Mutations in a nanobody against a cupin domain-containing protein

The target is a cupin domain-containing protein from Rivihabitans pingtungensis.

Target sequence: MLESVRFAGQCVELWHWQLAPGVTYEAEPDPPGSQEMLYIISGELVLTLDGLLRPLVTGTSIAFASDQPYRFHNPGPFMLRFSKNVLLAAE

Starting nanobody, numbered sequentially along the chain: QVQLVESGGGLVQAGDSLRLSCAASGRTDSLYMMAWFRQAPGKEREFVAAIRWKGKNKYYADSVRGRFTISKDNAKNTVNLRMNSLKSEDTAIYYCAASTRRGYTGPAFAEDYDYWGQGTQVTVSS

All structures here are predictions, and every effect on binding comes from a computed interface score rather than an experiment.

1. The first variant combined K56P in CDR2 with G106S in CDR3. K56 had rested against target E28, while G106 had no consistent contact. The pair was inferior by the score and was dropped. The model could not place it reliably; either mutation might have restricted a loop's backbone.

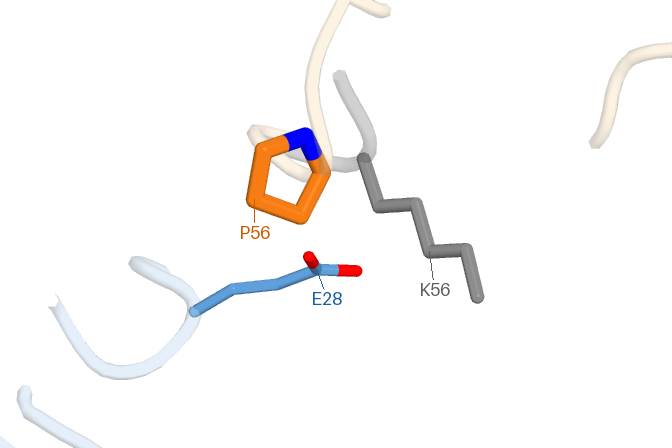
K56P overlaid on the starting pose near target E28, with the old side chain gray, the new one orange and target residues blue. Here and below, any dashes link polar atoms that lie close in one sampled model; only those that persist from model to model count as bonds in the text.

2. T105N changed a CDR3 residue that only grazed target Q18. By the model, this variant was more likely to bind, and it became the working design. N105 made a backbone hydrogen bond to Q18, which probably helped settle the loop against that strand.

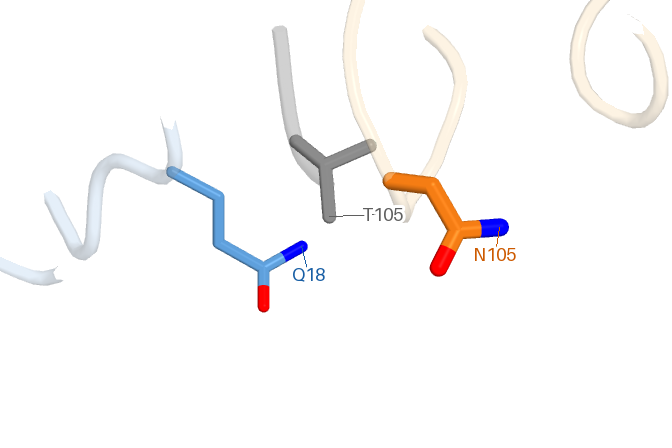
T105N beside target Q18.

3. K56G removed the lysine side chain lying against target E28. The result was superior by the score and was kept. G56 hardly reached E28, but the nanobody's K58 now formed a salt bridge with it. Glycine may have provided the room or flexibility for that pairing.

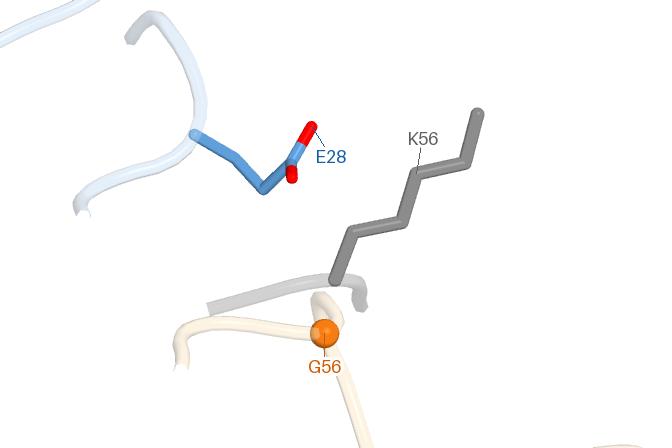
K56G beside target E28.

4. K58V replaced the lysine that made this salt bridge and shared a main-chain hydrogen bond with target E26. The model rated the variant far less likely to bind, so K58 stayed. No dependable pose emerged, but a short, uncharged valine could not have preserved the ion pair.

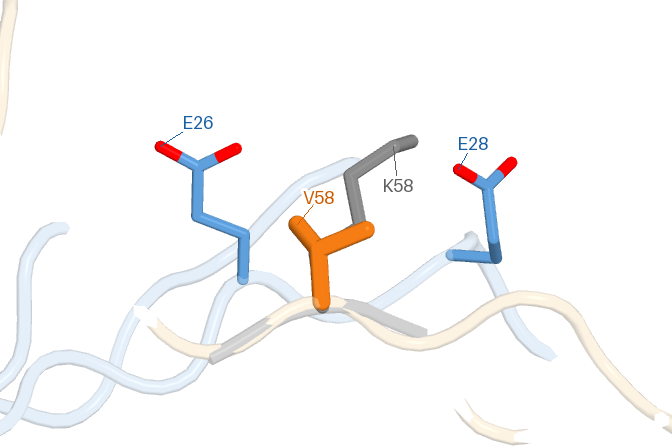
K58V overlaid on the working design's pose near target E26 and E28.

5. Y59E altered a CDR2 tyrosine that sat against target L19, V23 and Y25. It proved far inferior by the score and was discarded. Its placement was uncertain, though exchanging an aromatic ring for a carboxylate would be expected to suit this largely hydrophobic patch poorly.

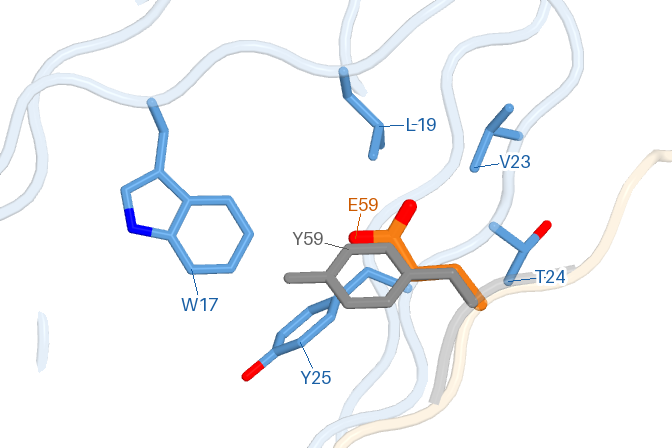
Y59E overlaid on the working design's pose near target W17, L19, V23, T24 and Y25.

6. M33L changed a CDR1 residue with no lasting hold on the target. The score ranked it superior, and it joined the working design. L33 made no regular contact either, so the contacts do not explain the gain.

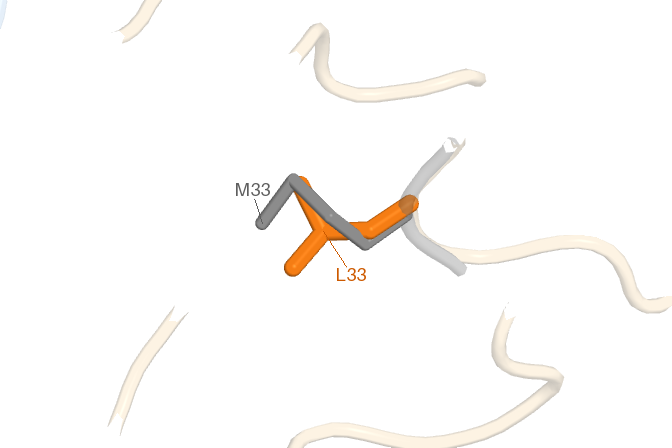
M33L, with no target residue near enough to be drawn.

7. A108Y enlarged a CDR3 alanine that brushed target A20 and V23. Binding became much less likely, by the model, and the alanine was retained. The variant had no trustworthy pose; presumably the ring was too large for the space.

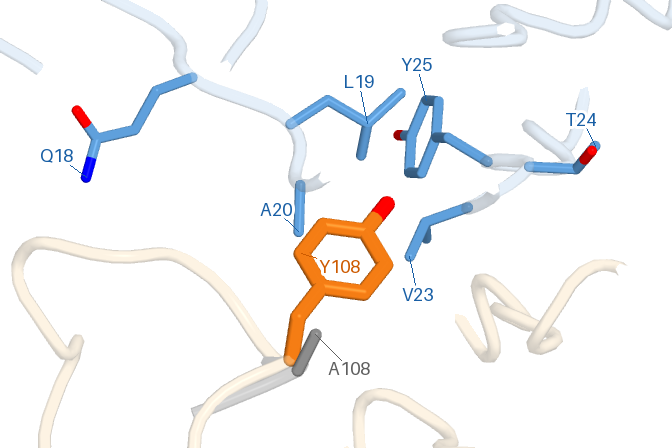
A108Y overlaid on the working design's pose near target Q18, L19, A20, V23, T24 and Y25.

8. R102L and N105L came together in CDR3, where R102 had leaned on target W15 and N105 had made its backbone hydrogen bond to Q18. This variant was far inferior by the score, and neither mutation was kept. It could not be docked with confidence. Losing arginine's contact with the tryptophan ring is a plausible cause, but the two effects cannot be separated.

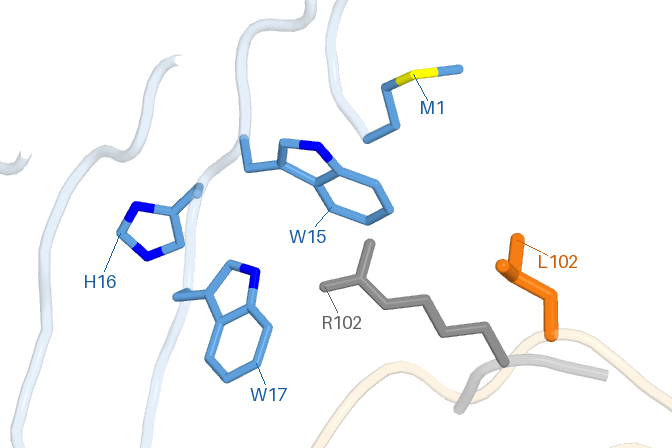
R102L overlaid on the working design's pose near target M1, W15, H16 and W17.

9. N57G was paired with Y59K. N57 had packed against target Y25 and hydrogen-bonded to both Y25 and the backbone of E28, while Y59 covered target L19, V23 and Y25. The model judged the pair much less likely to bind, and it was set aside. No reliable complex was predicted. Removing the polar side chain or putting a charge on the hydrophobic patch could each have been responsible.

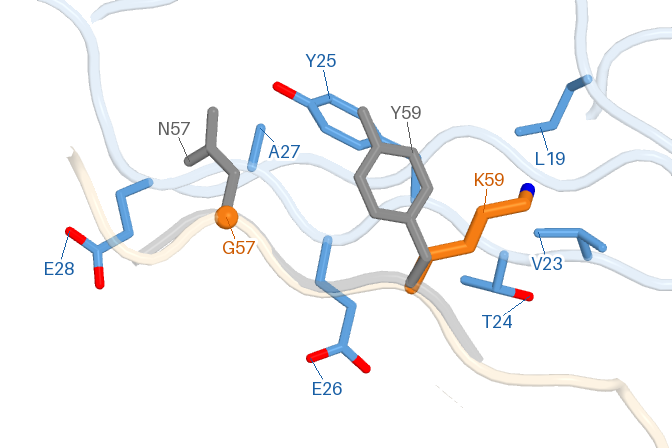
Y59K and N57G overlaid on the working design's pose near target L19, V23, T24, Y25, E26, A27 and E28.

10. G56N and K58N put two asparagines into CDR2. G56 had skimmed target E28, and K58 had paired through its main chain with target E26. By the score the variant was far inferior, leaving the working design unchanged. Its pose was unresolved. Like variant 4, it lacked a positive charge near E28, although the loss of glycine may also have mattered.

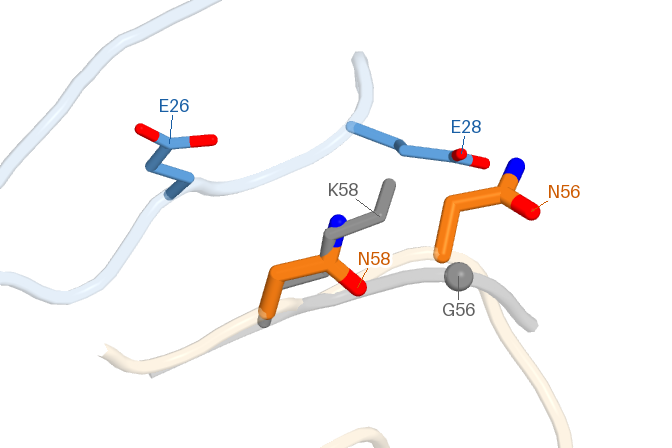
K58N and G56N overlaid on the working design's pose near target E26 and E28.

11. A108S added a hydroxyl to the alanine lightly touching target A20 and V23. The score was essentially unchanged, and A108 remained. Serine made the same faint contacts, which, taken with variant 7, suggests room for a small residue but little reward for polarity.

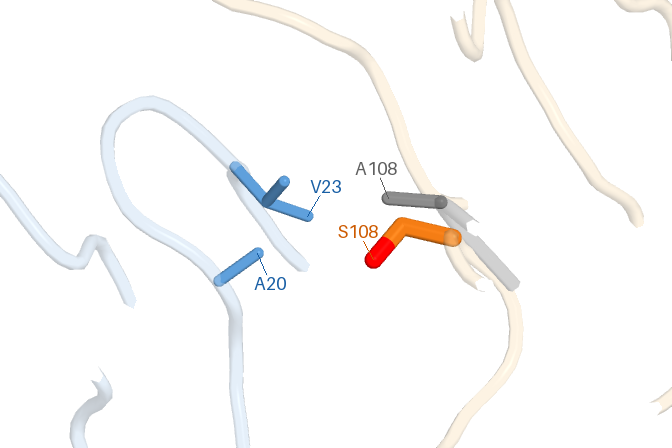
A108S beside target A20 and V23.

12. Y104P and A110P introduced two prolines into CDR3. Y104 had only just reached target Q18, and A110 had no persistent contact. The variant was more likely to bind, by the model, and both were carried forward. P104 made a backbone hydrogen bond to Q18, while P110 remained without a regular partner. The prolines may have stiffened the loop in a useful shape, but neither was tested alone.

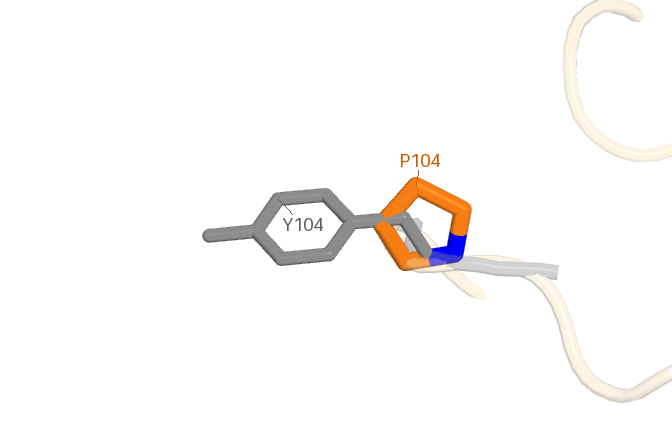
Y104P, with no target residue close enough to be drawn.

13. F109Y added a hydroxyl to the CDR3 ring resting on target A20 and M79. The variant came out about level by the score, so F109 stayed. Tyrosine kept both contacts, while the nanobody's N105 lost its hydrogen bond to target Q18. The shared ring seemed to be what this site used.

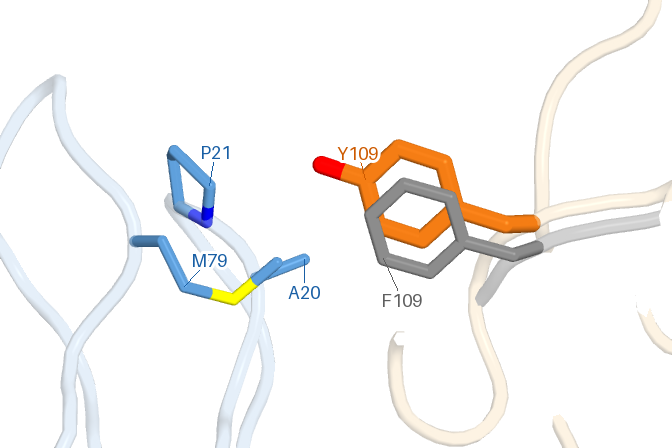
F109Y beside target A20, P21 and M79.

14. R52E in CDR2 was combined with G103S in CDR3, neither original residue having engaged the target consistently. The score found the pair superior, and it entered the working design. E52 made marginal contact with target Y25, S103 had no stable contact, and N105 lost its hydrogen bond to target Q18. These changes do not account for the gain, and neither mutation can be credited individually.

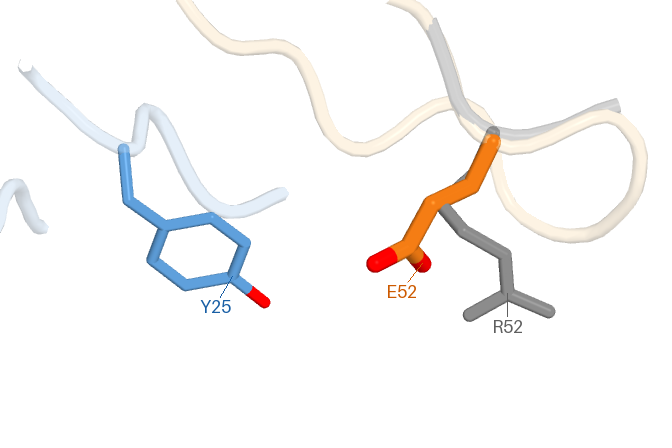
R52E beside target Y25.

15. Y59V put a small hydrophobic residue in place of the tyrosine spanning target L19, V23 and Y25. By the model it was far less likely to bind, and Y59 was retained. V59 reached only Y25, and a new contact between the nanobody's N57 and target A27 evidently did not compensate. Hydrophobicity alone appeared insufficient without the ring's reach.

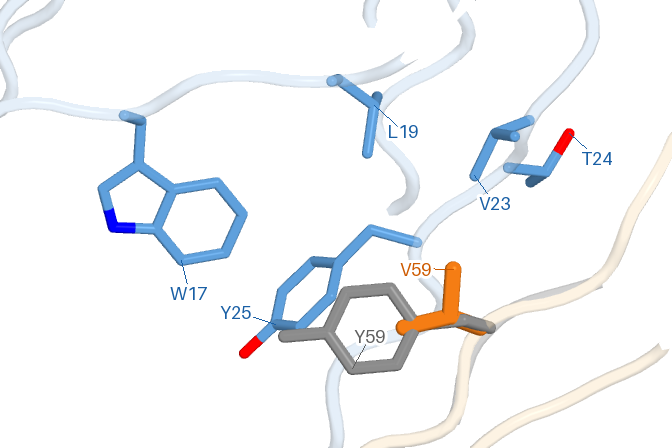
Y59V beside target W17, L19, V23, T24 and Y25.

16. N105Y replaced an asparagine that by then only brushed target Q18 and M79. The model found it about as likely to bind as the working design, which kept N105. Y105 packed against Q18, so the position apparently tolerated bulk without profiting from it.

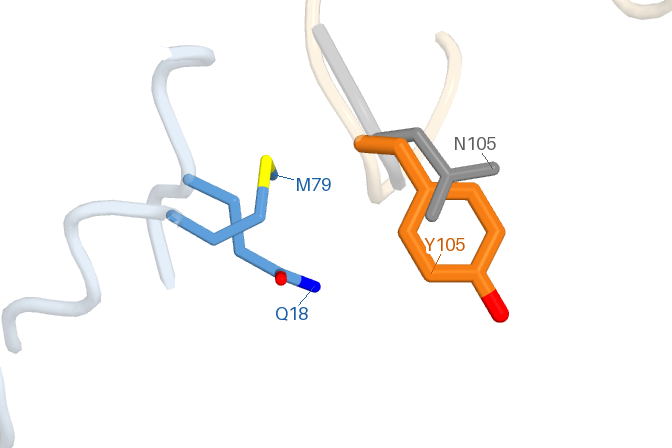
N105Y beside target Q18 and M79.

The best design was variant 14, carrying M33L, R52E, K56G, G103S, Y104P, T105N and A110P. It was far superior to the starting nanobody by the score, and its interface was predicted with confidence.

Final sequence: QVQLVESGGGLVQAGDSLRLSCAASGRTDSLYLMAWFRQAPGKEREFVAAIEWKGGNKYYADSVRGRFTISKDNAKNTVNLRMNSLKSEDTAIYYCAASTRRSPNGPAFPEDYDYWGQGTQVTVSS

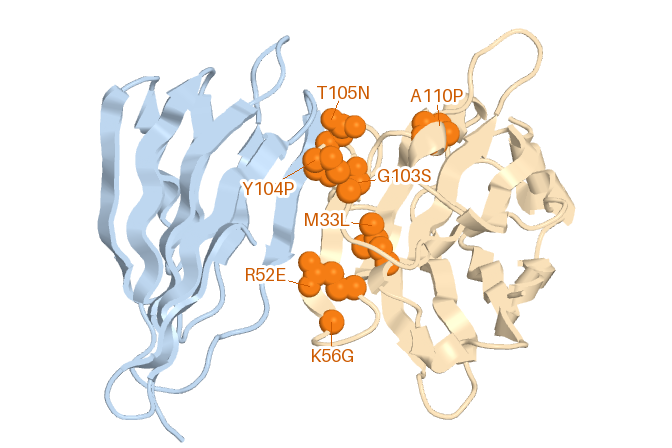
The final complex, with the target pale blue, the nanobody pale orange and side chains that differ from the start as orange spheres.

The predictions favor a binder that pairs with the target's G22 to E26 strand, here through the main chains of K58, Y60 and D62. Around that pairing, the nanobody's framework put F47 against target V23 and supplied hydrogen bonds from D62 to target H73 and from R65 to target T24, though these positions were never varied. In CDR2, the model prefers a large aromatic at 59 over target L19, V23 and Y25, and lysine at 58 near target E28, with glycine at 56. N57 linked target Y25 and E28, but was never mutated alone.

In CDR3, the favored arrangement has phenylalanine or tyrosine at 109 against target A20 and M79, a small residue at 108, and a backbone hydrogen bond from P104 to target Q18. R102 lay on target W15 and W17, although its own contribution was not isolated. Asparagine and tyrosine served about equally at 105. The predictions argue against shrinking or charging position 59, removing the lysine at 58, or crowding position 108.